Engineer: A loop proline, flanked by isoleucine and phenylalanine, marks this site on the bacterial bifunctional protein PyrR. The binder is a 70-residue minibinder.

The target sequence is: MTELPITPKDINEILNNLTSMLLETIQKWEDIVFIGIRSGGVLVAKKVVDLLEEKTGKTLLLGALDIALYRDDLSKMRFYPEVRSTDIPFSVDGKIVILVDDVINTGRSVRAAIDHIVDLGRPMRIYLMVLFDRGGREFPIQADYVGKQVELSDEKIIKIEASENSGSAFDVIISEVDR

The starting binder is: PFRFLSRARSPEELRRMIEEQAERGEHSEAYRRALELFDRLVERFGGRSDDEAPFFLARPVRYFLEQEVQ

The two are predicted to dock like this:
């Protein structure tokens, strides 16, 4: 297991910068909802929303989205219980959705998430926020808010996991692709 | 003021916390209406994801309560 030179202090700085970008660009928080893509995107979204609430004094709506139901092999989903489900207890109609993921690579996860959100209702707009952009796009998809661009070889995987430590909301893990 | 609701560890605990406030707490009428909202949200949205459901359910309730007591 190999970690980037990304410390808990670096993670907090990146999250604060993302939060500042949102504060600079969003004027009406009443129109905003957050949806994190499970699992890493939800971890990022939780922390960003907490920081925003501290700074704005307003309660913000946050949901979670599982993209497994929007894969090509939907016929098999009925025979395998979902381990994690979509939790979006609010309407997206007329809202500006901040879609959150931990890492963008090909853009396939984001495309699937957008399809899911559009099935839920009619948002006014969807913006994309990611903690890390590792490149490797297969779709014309780019995040509107990027925490950090990272350069990783094709045999590396970067992901976010919940942290057991109180000093950071999550850990950044870099590992080798399984062969 | 309503952030304590996000400490709930299950939908059942969250419901109990809302009920307690509706019975004897400050803003009891707002909490009674919030309890009705909570039950509708659980019925419509919240039945399939138990481990984090109270976290996502608490925020719409907090939002509602903030509007009611403005």
């Amino acid at each position: 297991m190999t970690e980037l030179p990304i410390t808990p202090k670096d993670i907090n700085e990146i999250l604060n910068n993302l939060t500042s970008m949102l504060l600079e660009t969003i004027q009406k928080w009443e129109d905003i909802v957050f949806i994190g893509i499970r699992s890493g995107g939800v971890l990022v979204a939780k922390k960003v929303v907490d920081l925003l609430e501290e700074k704005t004094g307003k309660t913000l709506l946050l949901g979670a989205l599982d993209i497994a139901l929007y894969r090509d092999d939907l016929s098999k989903m009925r025979f395998y219980p979902e381990v994690r489900s979509t939790d979006i207890p609010f309407s997206v109609d007329g809202k500006i959705v901040i879609l959150v993921d931990d890492v963008i690579n090909t853009g396939r996860s984001v495309r699937a998430a957008i399809d899911h959100i559009v099935d839920l209702g009619r948002p006014m707009r969807i913006y994309l926020m990611v903690l890390f952009d590792r490149g490797g796009r297969e779709f014309p998809i780019q995040a509107d808010y990027v925490g950090k661009q990272v350069e990783l070889s094709d045999e590396k995987i970067i992901k976010i996991e919940a942290s057991e430590n109180s000093g950071s909301a999550f850990d950044v893990i870099i590992s080798e692709v399984d062969r | 003021p309503f952030r304590f609701l996000s400490r709930a560890r299950s939908p059942e605990e969250l419901r109990r916390m809302i009920e307690e406030q509706a019975e004897r707490g400050e803003h009891s009428e707002a909490y009674r209406r919030a309890l009705e909202l909570f039950d509708r949200l659980v019925e419509r949205f919240g039945g399939r994801s138990d481990d984090e459901a109270p976290f996502f359910l608490a925020r719409p309730v907090r939002y509602f309560l903030e509007q009611e007591v403005q």

How do they meet?

Analyst: Every structure and outcome here is a computed prediction, with nothing measured in a lab. That proline, target P89, touches binder F45 on helix 3, and F56 and P60 on helix 4. Helix 4 also lies along target residues T59 to A64 and pairs with nearby charges.

Engineer: Binder Y63, on helix 4, rests against target T59 and L61. Does Y63K reduce predicted affinity?

Analyst: Yes, sharply, and no reliable binding pose emerges. A flexible, charged lysine probably cannot replace the ring as a cover for those residues.

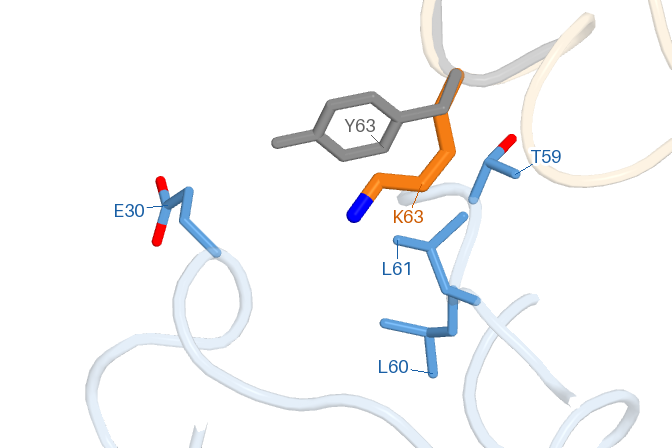
Y63K laid onto the earlier pose, with the old side chain gray, the new one orange, and target E30, T59, L60 and L61 blue. The close-ups each come from a single predicted structure, whose polar contacts are dashed; the description keeps to bonds found in a majority of the models.

Engineer: On helix 4, R59 forms salt bridges with target D50 and E53 and hydrogen-bonds to the L60 backbone. Binder R62 engages target E53 and T59. What is the expected effect of R59Q with R62S?

Analyst: Binding is expected to diminish, and the binder's placement is uncertain. Losing two positive charges beside an acidic patch is a plausible cause, though neither change is isolated.

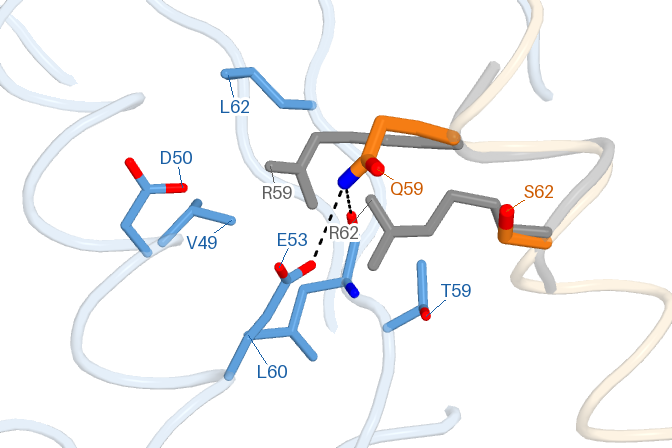
R59Q and R62S with target V49, D50, E53, T59, L60 and L62.

Engineer: Binder E52, on helix 4, forms salt bridges with target R38 and K46. With E52R, is predicted binding increased, decreased or unchanged?

Analyst: Greatly decreased, with no dependable pose. Arginine would face two positive side chains, likely turning attraction into repulsion.

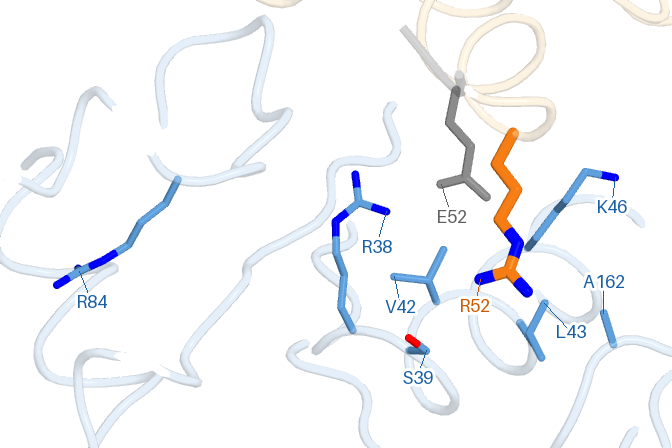
E52R with target R38, S39, V42, L43, K46, R84 and A162.

Engineer: Binder F45 leans on target P89, while E52 pairs with that basic patch. Does F45K with E52R lower modelled affinity?

Analyst: Yes, severely, and the complex has no clear arrangement. E52R alone is already very damaging, so the lysine's share is unknown.

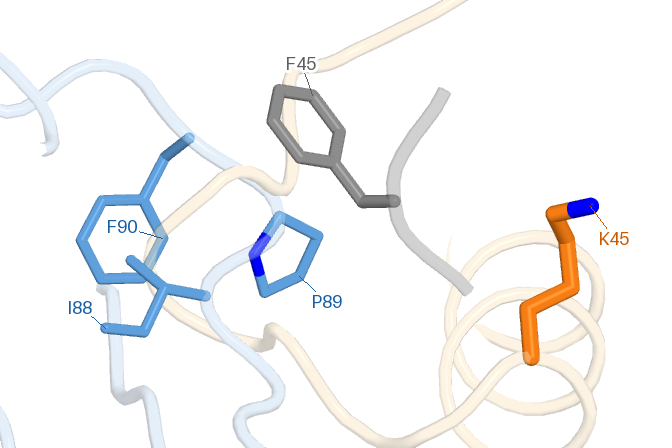
F45K laid onto the earlier pose, with target I88, P89 and F90.

Engineer: Binder L41, on helix 3, grazes target P89, and loop residue R48 brushes target E82 and S85. What should L41S with R48N do?

Analyst: The pair is expected to enhance binding, and this variant becomes the working design. S41 sits against target P89 and hydrogen-bonds to its backbone, while N48 has no steady partner. Binder R44 gains packing on target P89 and F90, and F45 on target D87, though R62 loses its bridge to target E53. The small serine may let helix 3 settle against the loop, but either change could be responsible.

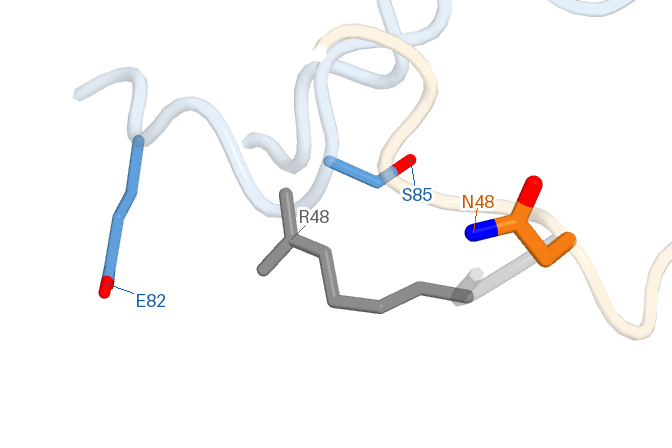
R48N with target E82 and S85.

Engineer: In this working design, L57 on helix 4 touches target P89. How would you classify L57F?

Analyst: Predicted binding is decreased. F57 still touches P89, and binder R62 regains its salt bridge, but S41 loses its hydrogen bond and R44 its packing on target P89 and F90. The larger ring may crowd helix 3 away from the loop.

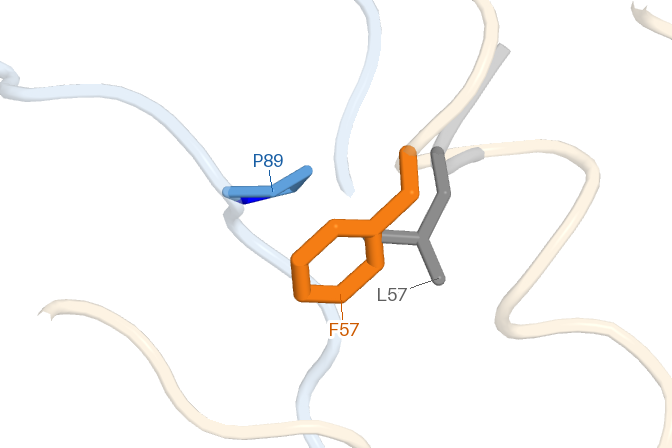
L57F with target P89.

Engineer: Binder R44, on helix 3, lies across target P89, F90 and S91. Does R44Y reduce computed affinity?

Analyst: Yes, by a lot. Tyrosine only skims target T86 and I88, and binder S41 loses its hydrogen bond, although the R62 bridge returns. Arginine's long, flexible chain seems to follow this loop better than a rigid ring.

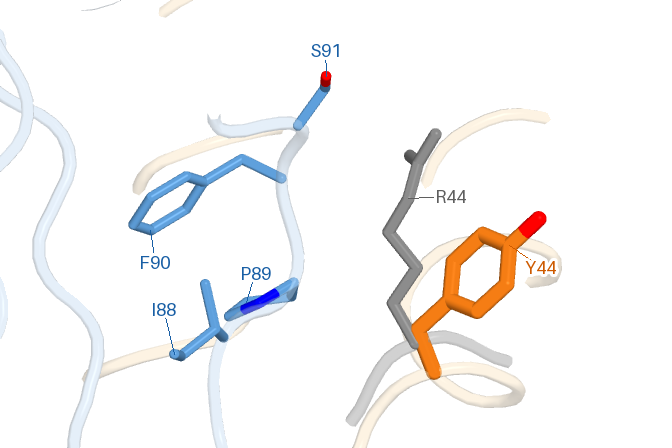
R44Y with target I88, P89, F90 and S91.

Engineer: Binder loop residue G46 shares a backbone hydrogen bond with target T86, and R59 holds target D50, E53 and L60. What is expected from G46N with R59N?

Analyst: Much weaker predicted binding, without a trustworthy pose. Asparagine lacks arginine's reach and charge, and may also restrict a turn that glycine allows. Their contributions cannot be separated.

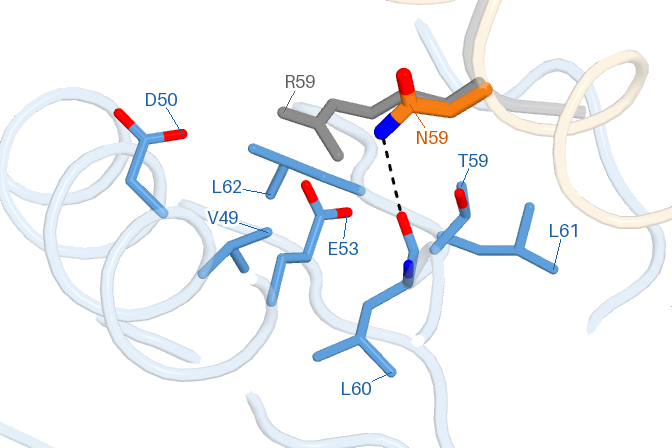
R59N with target V49, D50, E53 and T59 to L62.

Engineer: Binder E52 pairs with target R38 and K46, and L57 meets target P89. Does E52W with L57G leave binding higher, lower or the same?

Analyst: Far lower in the prediction, with the docking unresolved. Tryptophan removes the negative charge, while glycine removes packing and may loosen helix 4.

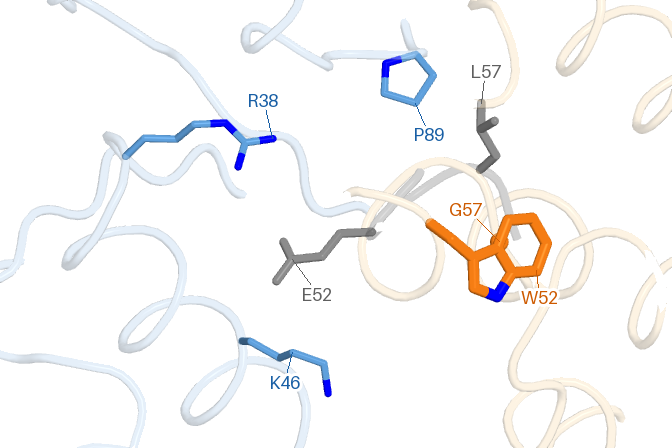
E52W and L57G with target R38, K46 and P89.

Engineer: Binder E66, late in helix 4, hydrogen-bonds to the side chain and backbone of target T59. Does E66Y weaken predicted binding?

Analyst: Yes. Tyrosine instead bonds to the target G57 backbone and lies against G57 and K58. Binder R62 trades its hydrogen bond with target T59 for the E53 bridge, and G46 loses its backbone bond. The new contacts, including binder R59 against target L62, apparently do not repay those losses.

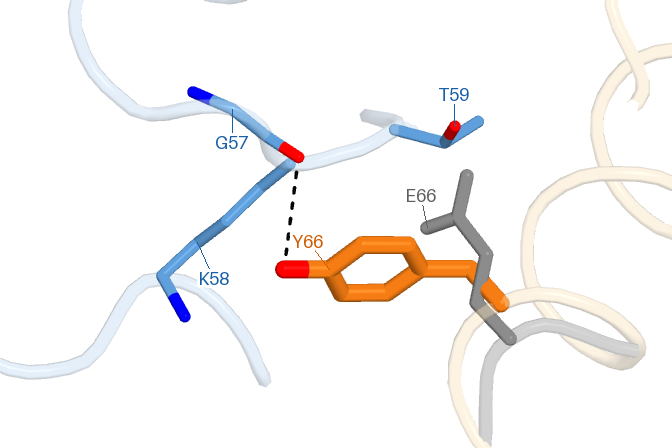
E66Y with target G57, K58 and T59.

Engineer: On helix 3, S28 has no lasting target contact, while R44 covers target P89 to S91. What is the expected effect of S28G with R44A?

Analyst: Binding is expected to diminish. G28 also lacks a partner, and A44 only grazes target T86 and I88. Alanine is probably too short to cover the loop, though glycine could also destabilize the helix.

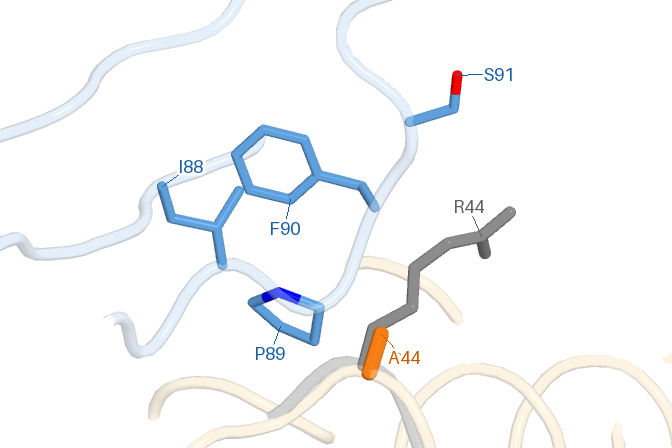
R44A with target I88, P89, F90 and S91.

Engineer: Binder Y63 still covers target T59 and L61. How does Y63K classify with S41 and N48 present?

Analyst: Modelled binding is again greatly decreased, with no settled pose. The improvement elsewhere does not appear to make this ring dispensable.

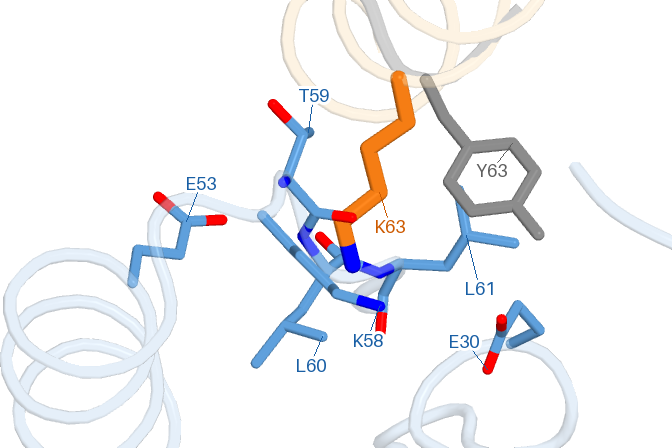
Y63K laid onto the earlier pose, with target E30, E53 and K58 to L61.

Engineer: Binder F45 now contacts target D87 and P89. Does F45L reduce predicted affinity?

Analyst: No, it raises it, and L45 joins S41 and N48 in the working design. Leucine keeps both contacts and adds target I88, although binder G46 loses its bond to target T86. A smaller, branched hydrophobic side chain may fit the loop more closely.

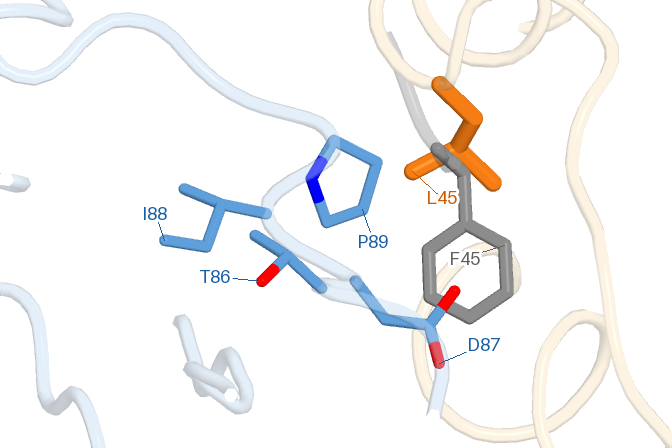
F45L with target T86, D87, I88 and P89.

Engineer: Binder E52 still bridges to target R38 and K46. What is expected of E52W alone?

Analyst: A large drop in predicted binding. Tryptophan lies against target R38, V42 and K46, but cannot form the salt bridges, and binder L57 leaves target P89. Binder R59 and R62 gain bridges to target D50 and E53 respectively, without rescuing it. Bulk seems a poor substitute for negative charge here.

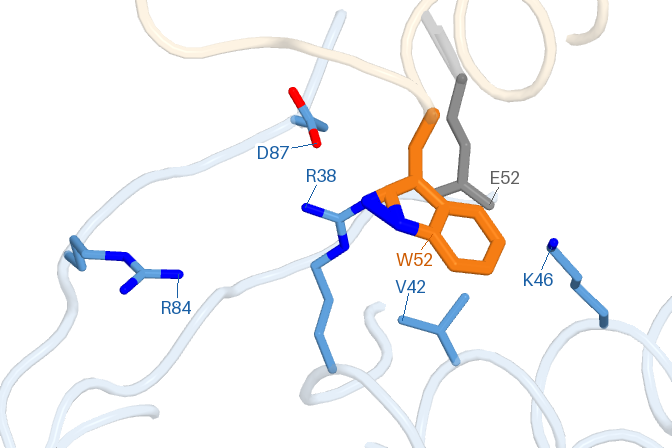
E52W with target R38, V42, K46, R84 and D87.

Engineer: Alongside those E52 bridges, binder R59 now engages target E53, the L60 backbone and L62. Is binding increased, decreased or unchanged by E52A with R59D?

Analyst: Strongly decreased in the prediction, with no convincing placement. Alanine cannot pair with the basic patch, and aspartate would face the like charge of target E53. Both plausibly contribute.

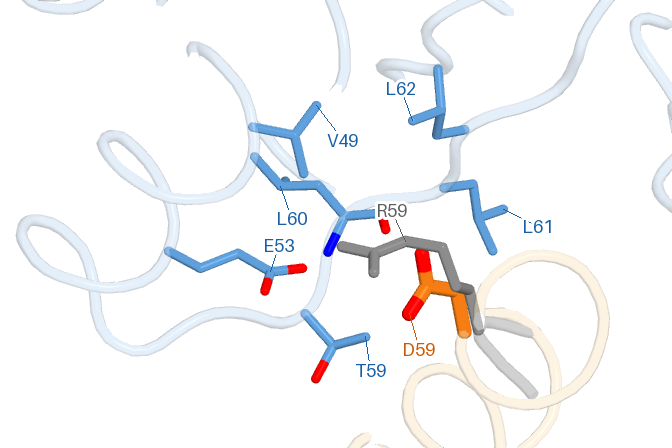
R59D with target V49, E53 and T59 to L62.

Engineer: Binder R44 spans target P89 to S91. The binder's own D50, in a loop, bridges to target R38, touches S85 and sits near the like-charged D87. Does R44E with D50H reduce computed affinity?

Analyst: Yes, greatly. H50 hydrogen-bonds to target D87 but lacks the R38 bridge. E44 hardly reaches target P89 and F90, and binder S41 loses its packing on P89. These combined losses probably outweigh any relief of repulsion.

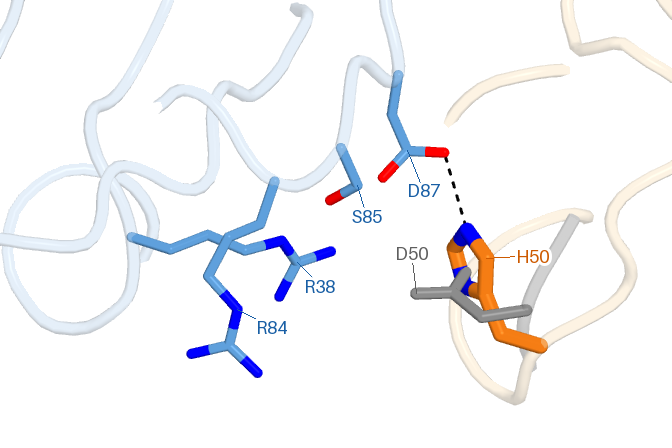
D50H with target R38, R84, S85 and D87.

Engineer: Binder S41 bonds to the target P89 backbone, and F56 on helix 4 nestles among target L62, G63, A64, D87 and P89. What should S41L with F56M do?

Analyst: Binding is expected to fall steeply, and no pose is reliable. Restoring leucine removes the serine hydroxyl, while methionine may fill the space between strand and loop less well than a flat ring. Neither can be blamed alone.

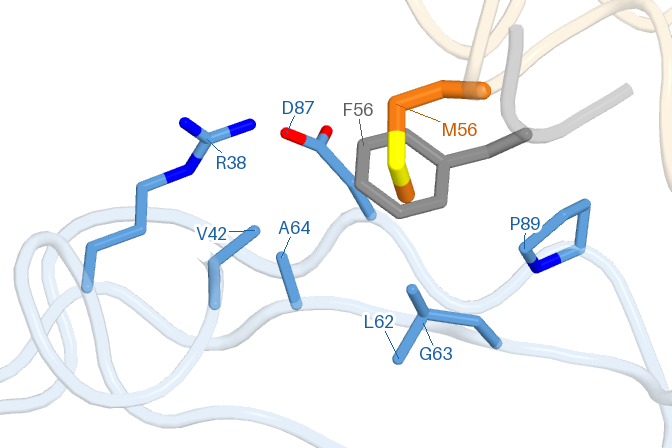
F56M with target R38, V42, L62, G63, A64, D87 and P89.

Engineer: Binder P60, within helix 4, presses on target L61 and P89. How would you classify P60A?

Analyst: Predicted binding is increased, and the change is kept. Alanine only brushes those residues, so its contacts do not explain the gain. Proline lacks the backbone NH used in helical hydrogen bonding, so alanine may give a more regular helix.

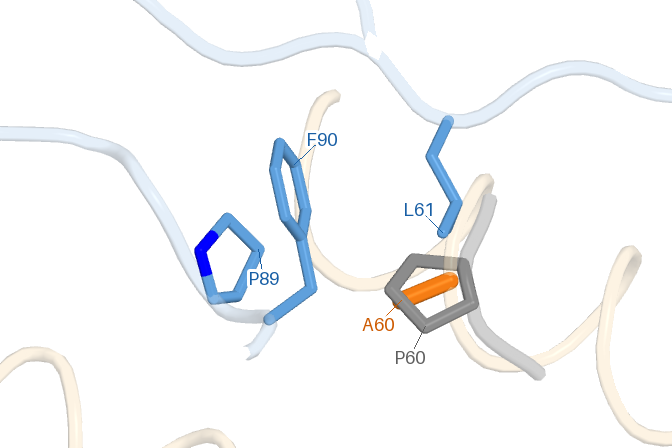
P60A with target L61, P89 and F90.

Engineer: Which design comes out best overall?

Analyst: The one carrying L41S, F45L, R48N and P60A, predicted to bind far better than the start, with a confidently modelled interface.

Its sequence is: PFRFLSRARSPEELRRMIEEQAERGEHSEAYRRALELFDRSVERLGGNSDDEAPFFLARAVRYFLEQEVQ

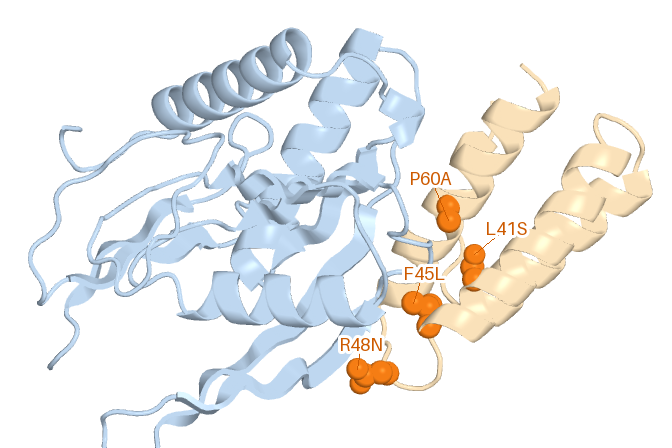
The final complex, with the target pale blue, the binder pale orange and side chains that differ from the start as orange spheres.

Engineer: What does this target want from a binder?

Analyst: The predictions favor a close fit around the target's P89 loop: a small hydrogen-bond donor at binder position 41, a long arginine at 44, and leucine rather than phenylalanine at 45 and 57. In the final model, binder N48 also hydrogen-bonds to target T86.

Along helix 4, they favor alanine over proline at 60 and retain aromatic packing: F55 on target K46 and L62, F56 between strand and loop, and Y63 over target T59 and L61. F55's role rests on contacts alone. They also favor matched polar partners: acidic E52 facing target R38 and K46, binder D50 facing R38, basic R59 facing target E53, and R62 and E66 bonding to target T59.

The predictions argue against losing the negative charge at 52, putting lysine at 63, or placing tyrosine at 44 or 66, even where a larger side chain finds new contacts.